# Mutating a minibinder against a Psychromonas HD domain-containing protein

A phenylalanine, set in a helix just ahead of a glycine-isoleucine-tyrosine loop, marks the site studied here on an HD domain-containing protein from Psychromonas. The binder was an 81-residue minibinder. All structures and effects on binding were computed, and none was measured.

Target sequence: MNDISRIKNLAIDRYHGDRLGDNGPAHWDRAWENAKVLIPITKANATVVQLFCYLHDCCAVHDGHEPEHGPAAAFFIKQNKKLFSFLSALEFKLLVDACAGHTFHQLSQSPTIGTCWDADRLDLGRFGIYPQDAFFSTQAAKNPAIIERAYQNSIA

Starting binder: MRRVSERYFRRALEAAEEVFRRRDEDAAGGELFWILMLAAQADPELREEGLRVLRRLLRENEDNETLASQLREMIEQIESQ

Folding the sequences together gives this model.
């Protein structure tokens, strides 16, 4: 089992929210599916984006929006730094910043952090929201076909 | 198209009320951005309720230009939807 799969399994095992709820593992997987479409266009760091998808909501306890779980996920990552020893210092900082800011910041100019947040926001249909261009950091996410596919996946 | 859940929208307004009650300038922008995303597809009555809450928060925070300017901008954006 590679490092990313091991970390995903740890996130699932420690998840205290409703595993079938809005912020649970199914959402993490859909965010990664969205990210795989964006990364070839944005040139984001794929390892950081994948880890973000699996970790960004891992500390959520309620369905819906919960601003504290972004910083909580970042704190979890920092407290478990040894698990991330395969990341460069830059990659680790990007992952921490992406998780910390995903519930508080609007948009990012970083290709990697912007891809993280866009991949997450493409799954807004789970809340009844059809994603709009104004919600996205990257031009890649402002694509009607990408938005429509992600929306359909998020309401399936 | 699925409509925004009233429960999620009301929860977002409650979170914003607490953030603005504490005058938490760091959290304010994110909570307002979340409300903007929800308001875009809320029923008209629910959107109007949200605007009433935001206008009340603006009155309560007029003495803090950082918070007040964010509230004015958000109210304008929602009204323009």
């Amino acid at each position: 089992m590679n490092d990313i799969s091991r970390i995903k399994n740890l996130a699932i095992d420690r998840y205290h929210g409703d595993r079938l709820g809005d912020n649970g593992p199914a959402h993490w997987d859909r965010a990664w599916e969205n990210a795989k479409v964006l990364i070839p266009i944005t040139k984001a760091n794929a390892t950081v984006v994948q880890l973000f998808c699996y970790l960004h909501d891992c500390c959520a306890v309620h369905d819906g929006h919960e601003p504290e779980h972004g910083p909580a996920a970042a704190f979890f990552i920092k407290q478990n730094k040894k698990l991330f020893s395969f990341l460069s210092a830059l990659e680790f900082k990007l992952l921490v910043d992406a998780c910390a800011g995903h519930t508080f910041h609007q948009l990012s100019q970083s290709p990697t952090i912007g891809t993280c947040w866009d991949a997450d926001r493409l799954d807004l249909g789970r809340f009844g929201i059809y994603p709009q261009d104004a919600f996205f950091s990257t031009q890649a996410a402002k694509n009607p076909a990408i938005i429509e596919r992600a929306y359909q996946n998020s309401i399936a | 198209m699925r409509r925004v859940s009233e429960r999620y929208f009301r929860r977002a307004l409650e979170a914003a009320e607490e953030v603005f009650r504490r005058r938490d300038e760091d959290a304010a922008g994110g909570e307002l951005f979340w409300i903007l995303m929800l308001a875009a597809q809320a029923d008209p009555e629910l959107r109007e309720e949200g605007l009433r809450v935001l206008r009340r928060l603006l009155r309560e925070n007029e003495d803090n230009e950082t918070l007040a300017s964010q509230l004015r901008e958000m109210i304008e954006q929602i009204e323009s939807q």

Initially, the binder's first helix laid Y8 against the target's G64 and F127, while its second brought W34, M37, L38 and Q41 to the target's L124, F135, I129 and Y130. A script chose the mutations, and each trial was built on and compared with the best design so far, called the baseline.

## Trial 1: G29→S

G29→S, in the binder's second helix, improved the modelled interface and entered the baseline. Neither residue touched the target consistently, so contacts did not explain the gain. Serine may have steadied the helix, being less flexible than glycine.

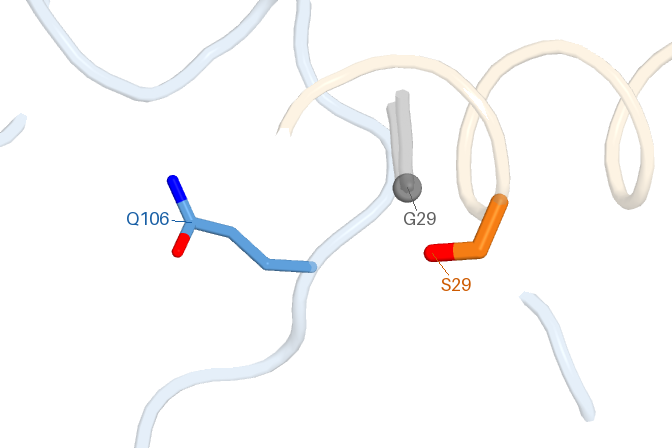
G29→S near the target's Q106, with the old side chain gray, the new one orange and target residues blue. Throughout, dashed lines are the polar contacts of just the one model drawn; the text counts only contacts that most of the models share.

## Trial 2: Y8→H

With Y8→H in the first helix, computed binding fell sharply. Tyrosine had rested against the target's G64, H65, F127 and I129, whereas the mutant could not be placed reliably. Histidine's smaller, more polar ring probably covered this surface poorly.

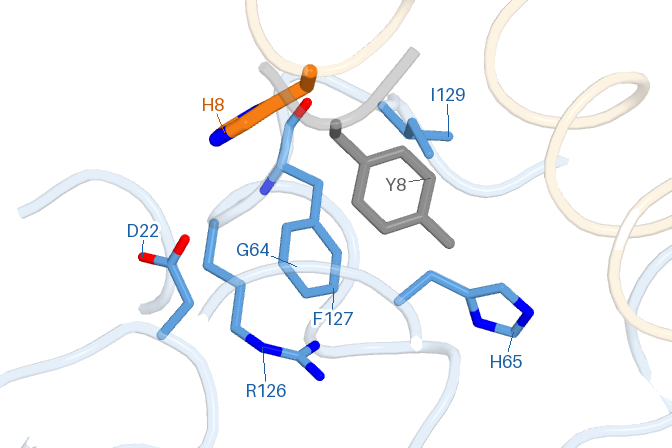
Y8→H with the target's D22, G64, H65, F127 and I129.

## Trial 3: S5→A/E31→R

S5→A/E31→R, one mutation in each helix, was predicted to diminish binding. The binder shifted, and position 5 exchanged a backbone hydrogen bond with the target's F127 for packing on G128. E31 had hydrogen-bonded to the target's H65; arginine bonded to that residue's backbone, met P67 and formed a salt bridge with E68. Despite this charge pairing the variant was dropped, with neither mutation separately accountable.

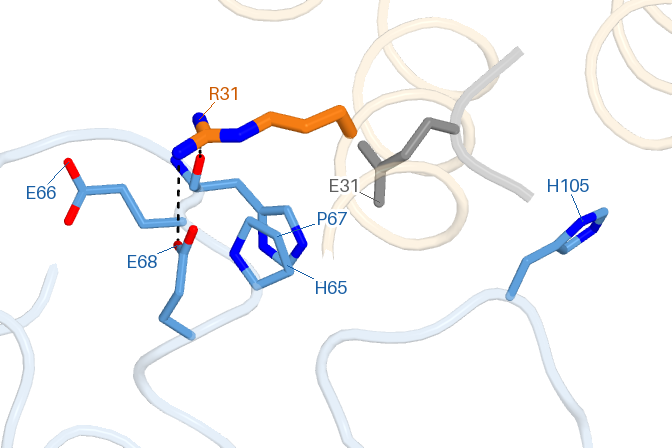
E31→R beside the target's H65, P67 and E68.

## Trial 4: Y8→H/L36→M/M37→Q

By the model, Y8→H/L36→M/M37→Q was far less likely to bind. No dependable pose emerged. In the second helix, L36 had made no lasting contact and M37 had lain on the target's F135, but the tyrosine replacement, already damaging alone, could have accounted for the decline.

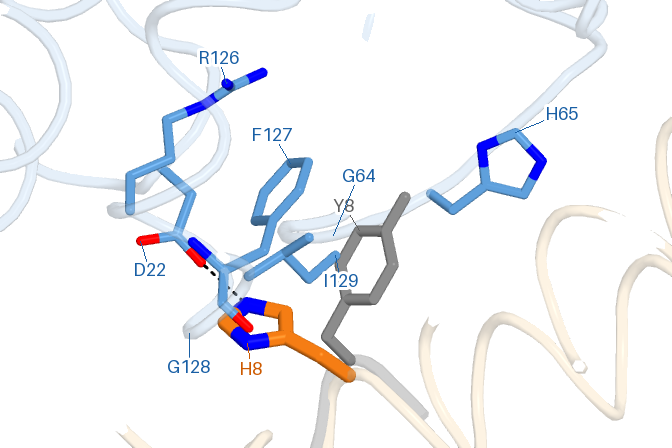
Y8→H among the target's G64, H65, F127 and I129.

## Trial 5: S5→L/L36→M/Q41→N

S5→L/L36→M/Q41→N was predicted to boost binding and became the baseline. L5 packed on the target's G128 in place of serine's backbone bond to F127, and M36 grazed F135. The shorter N41, in the second helix, gave up packing on Y130 but kept both the hydrogen bond to its backbone and contact with I129.

The pose also shifted: the binder's V4 moved from the target's G128 and I129 to F127, and Y8 left H65 to pack against and hydrogen-bond with D22. This trial alone could not apportion the credit.

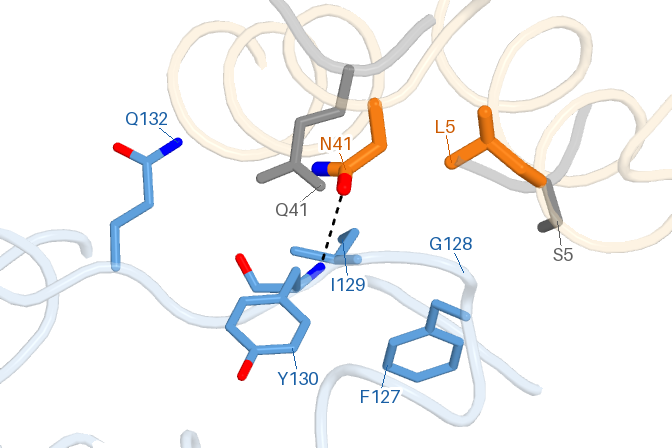
Q41→N and S5→L along the target's F127, G128, I129 and Y130.

## Trial 6: A12→V

After A12→V in the first helix, the modelled interface deteriorated badly. Alanine had stayed clear of the target, but valine reached H65. The binder's Y8 also met H65 and lost D22 and D63, suggesting that the branched side chain had disturbed the tyrosine's seating.

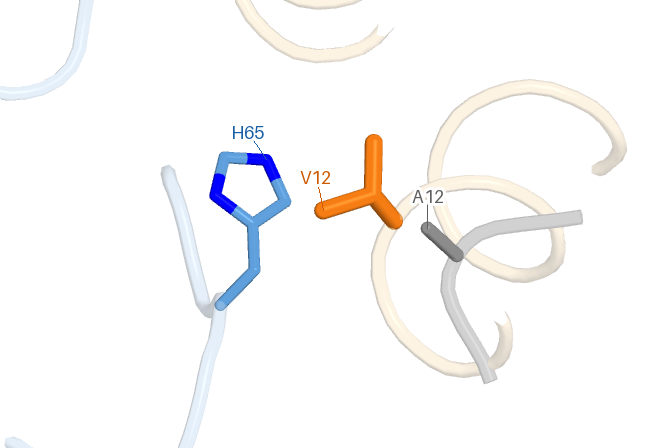
A12→V next to the target's H65.

## Trial 7: R11→K

R11→K, also in the first helix, lowered computed binding. Arginine had hydrogen-bonded to the backbone of the target's D63, which lysine only brushed. The binder's W34 lost G64, and M37 lost I129. Since the charge was preserved, arginine's reach and hydrogen-bonding geometry probably mattered.

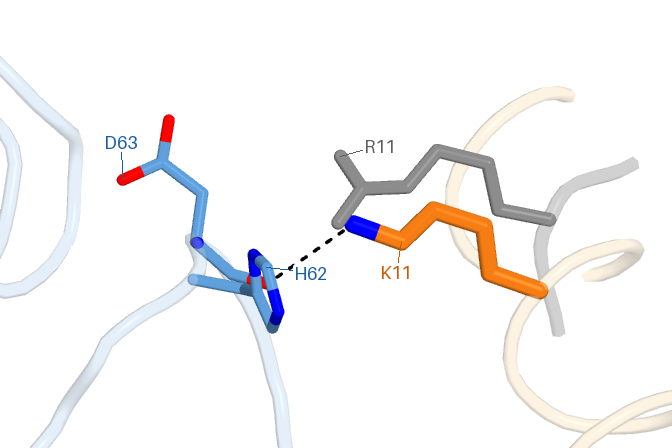
R11→K near the target's H62 and D63.

## Trial 8: M37→Q

M37→Q left computed binding essentially unchanged, and the baseline kept methionine. Glutamine lay against the target's I129 and F135 as methionine had, its similar length apparently sufficing despite a polar tip.

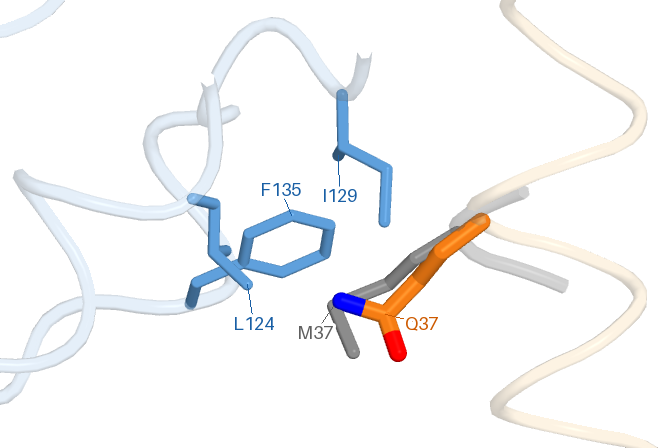
M37→Q facing the target's L124, I129 and F135.

## Trial 9: D26→E/M37→Q

D26→E/M37→Q was predicted to diminish binding greatly. D26, in a binder loop, had no regular target partner, and glutamate only skimmed the target's F104. Q37 retained I129 and F135, while W34 lost G64. As M37→Q alone had been neutral, the result implicated E26 or the combination, although the contacts offered little explanation.

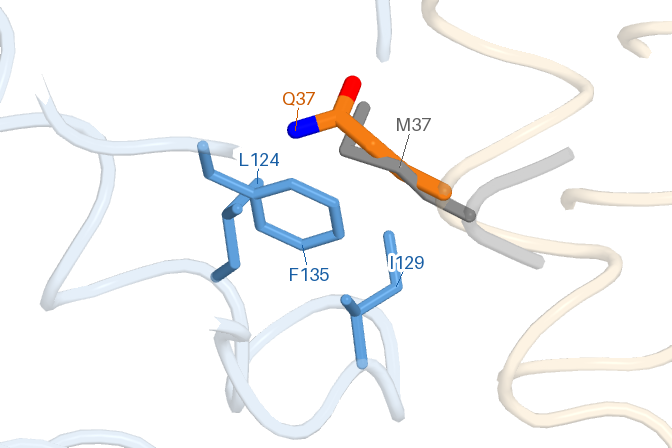
M37→Q with the target's L124, I129 and F135.

## Trial 10: R11→K/M37→Q

Under R11→K/M37→Q, computed binding went down steeply. Lysine again lacked the bond to the target's D63 backbone, Q37 held F135 but not I129, and W34 parted from G64. Glutamine seemed less tolerable once the arginine was gone.

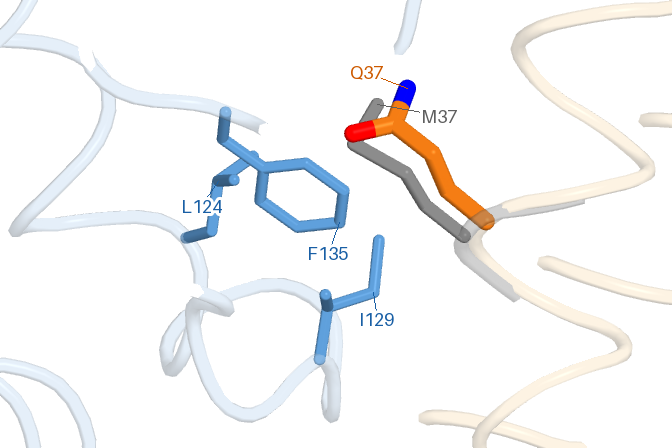
M37→Q shown against the target's L124, I129 and F135.

## Trial 11: N41→Q

The reversion N41→Q made the design much less likely to bind, by the model. Glutamine kept asparagine's contacts and regained packing on the target's Y130, and the binder's F33 reached F104 and R121. However, R11 lost its bond to D63, and Y8 its packing on D22. The extra methylene may have tilted the binder away from these aspartates, which supported a role for N41 in the gain of trial 5.

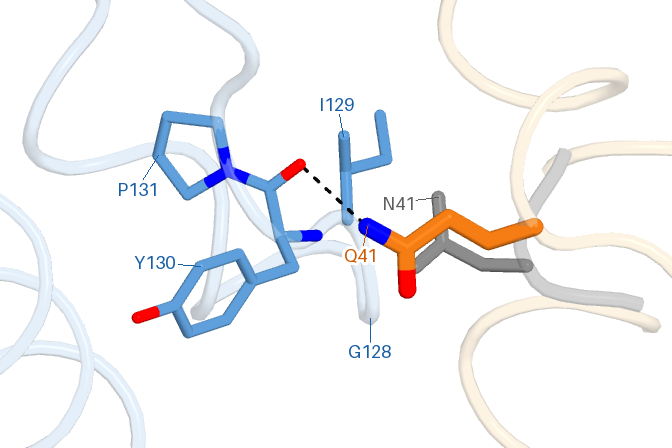
N41→Q beside the target's G128, I129, Y130 and P131.

## Trial 12: F33→W/M37→G/L38→V

F33→W/M37→G/L38→V, all in the second helix, caused the modelled interface to deteriorate severely. The original side chains had together covered the target's H105, F135 and I129; the mutant had no trustworthy pose. A larger ring, a missing side chain and a shorter, branched one could each have spoiled the fit.

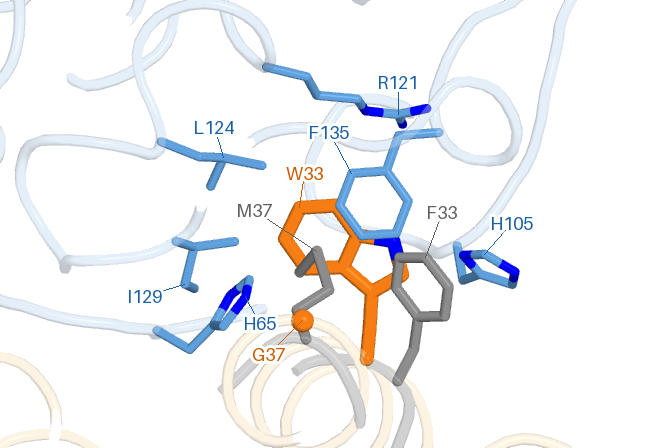
F33→W and M37→G near the target's H105, L124, I129 and F135.

## Trial 13: A12→V/D26→E

For A12→V/D26→E, the model predicted a large drop in binding. Neither original residue had engaged the target steadily, yet the mutant's placement was uncertain. Valine's earlier effect offered a sufficient explanation, leaving glutamate's share unknown.

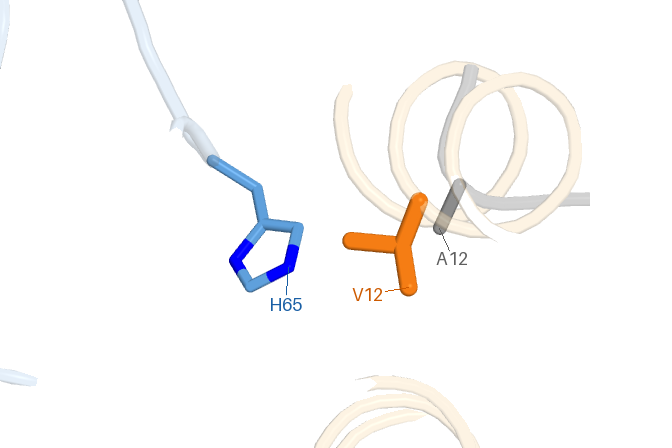
A12→V with the target's H65.

## Trial 14: Y8→R

Y8→R sent computed binding far down. Arginine formed a salt bridge with the target's D22 and still touched F127, but lacked tyrosine's packing on D63 and G64. The binder's V4, L5 and R11 also lost their partners. Charge pairing appeared to be a poor substitute for the broad aromatic ring.

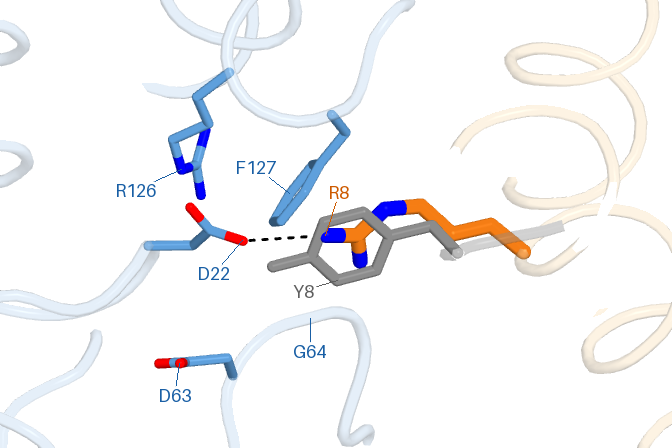
Y8→R among the target's D22, D63, G64 and F127.

## Trial 15: M1→S/E6→A

With M1→S/E6→A, the modelled interface improved, and both mutations joined the baseline. S1, at the binder's N-terminus, just brushed the target's G128, where methionine had made no steady contact. Position 6, in the first helix, had no stable partner before or after. The contacts did not explain the gain; alanine's preference for helices was one possible contribution.

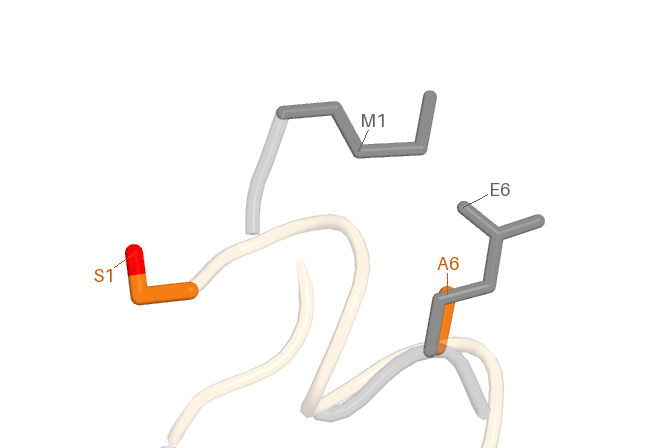
M1→S and E6→A, with the old binder laid onto the new pose and no target residue close enough to draw.

## Trial 16: Y8→A

Y8→A was predicted to diminish binding markedly. The remaining methyl group scarcely reached the target's F127 and lost D22, D63 and G64 altogether. The binder's W34 and M37 lost G64 and I129 respectively, suggesting that tyrosine had helped to seat the second helix too.

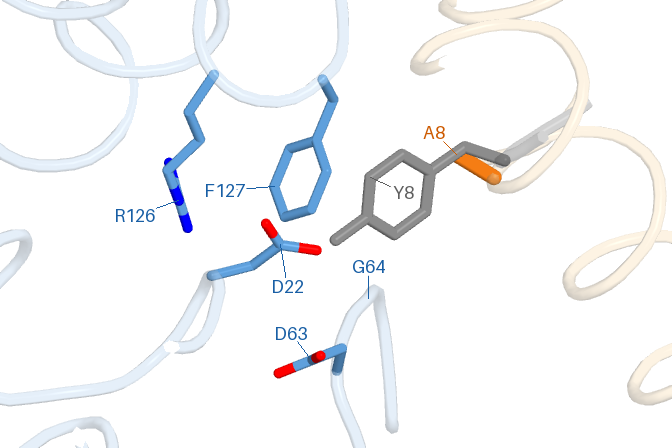
Y8→A with the target's D22, D63, G64 and F127.

## Trial 17: Y8→H/M37→Q

Y8→H/M37→Q proved far less likely to bind in the model. Histidine retained the hydrogen bond to the target's D22 and contact with F127, but little else of tyrosine's packing. Q37 lacked methionine's contact with I129, E31 lost its bond to H65, and W34 left G64. As with arginine, reaching D22 did not appear to be enough.

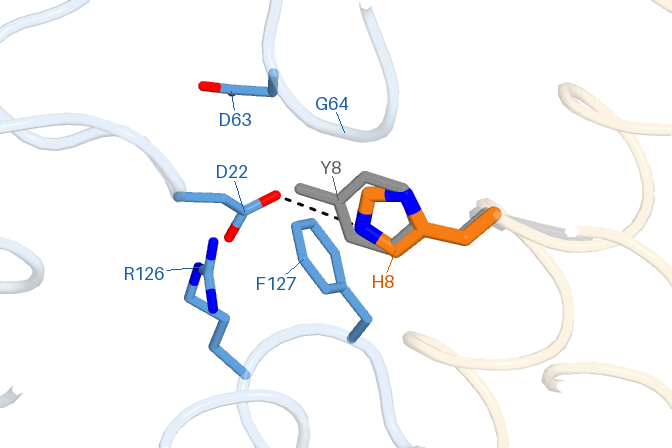
Y8→H beside the target's D22, D63, G64 and F127.

## Trial 18: R11→K/A12→V/M37→Q

Computed binding dropped heavily with R11→K/A12→V/M37→Q. No reliable pose was found, so new contacts could not be assigned. The outcome agreed with the separate penalties for K11 and V12.

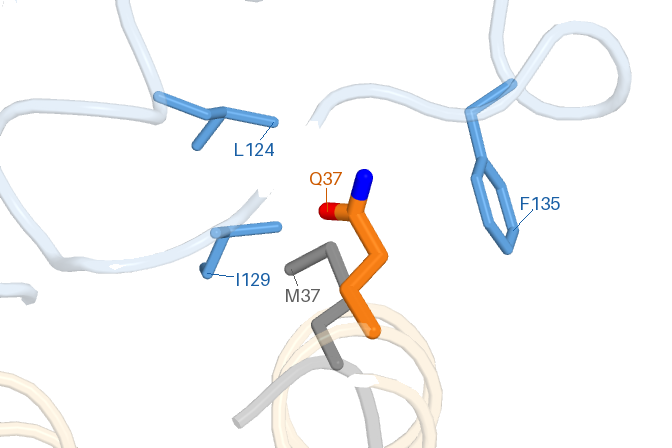
M37→Q near the target's L124, I129 and F135.

## Trial 19: W34→N

W34→N, in the second helix, made the modelled interface deteriorate sharply. Tryptophan had spanned the target's G64, H65, F127 and I129, whereas asparagine touched only H65. A small amide was probably unable to bridge these separate stretches of the target.

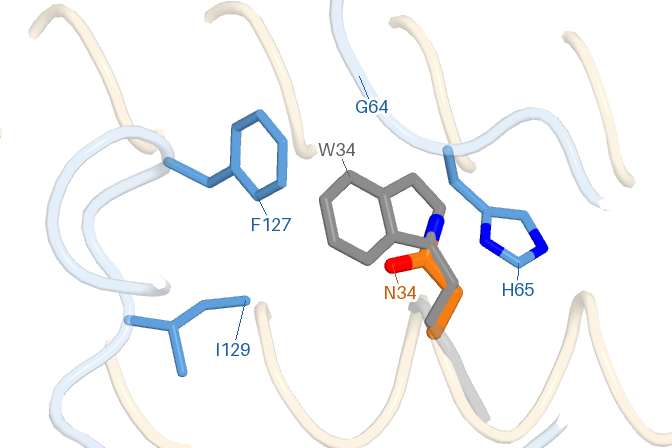
W34→N facing the target's G64, H65, F127 and I129.

## The final design and the preferences of the site

The best design was that of trial 15, carrying M1→S/S5→L/E6→A/G29→S/L36→M/Q41→N. Its interface was modelled with confidence, and it was predicted to bind far better than the starting design.

Final binder: SRRVLARYFRRALEAAEEVFRRRDEDAASGELFWIMMLAANADPELREEGLRVLRRLLRENEDNETLASQLREMIEQIESQ

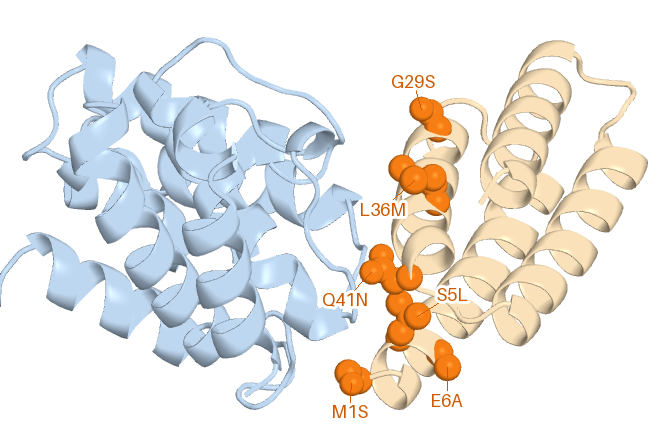
The final complex, with the target pale blue, the binder pale orange and side chains that differ from the start as orange spheres.

The predictions favored large aromatic side chains at binder positions 8 and 34. Y8 covered the target's D63, G64 and F127 while hydrogen-bonding to D22, and W34 linked G64 and H65 with F127 and I129. On either side, they favored arginine over lysine at 11 and asparagine over glutamine at 41, bonding to the target's backbone at D63 and Y130 respectively.

The binder's V4, L5, F33, M37 and L38 supplied hydrophobic packing around the target's F127, G128, I129, H105 and F135, and E31 bonded to H65. Of these positions only 37 was mutated alone, and it tolerated glutamine when nothing else changed.

The predictions argued against histidine, arginine or alanine at 8, a small polar residue at 34, valine in place of A12 and, less certainly, glutamate at 26. They did not favor new contacts for their own sake: neither added salt bridge came with a gain, and the model preferred designs that kept Y8, R11 and W34 seated together against the target's D63–H65 loop.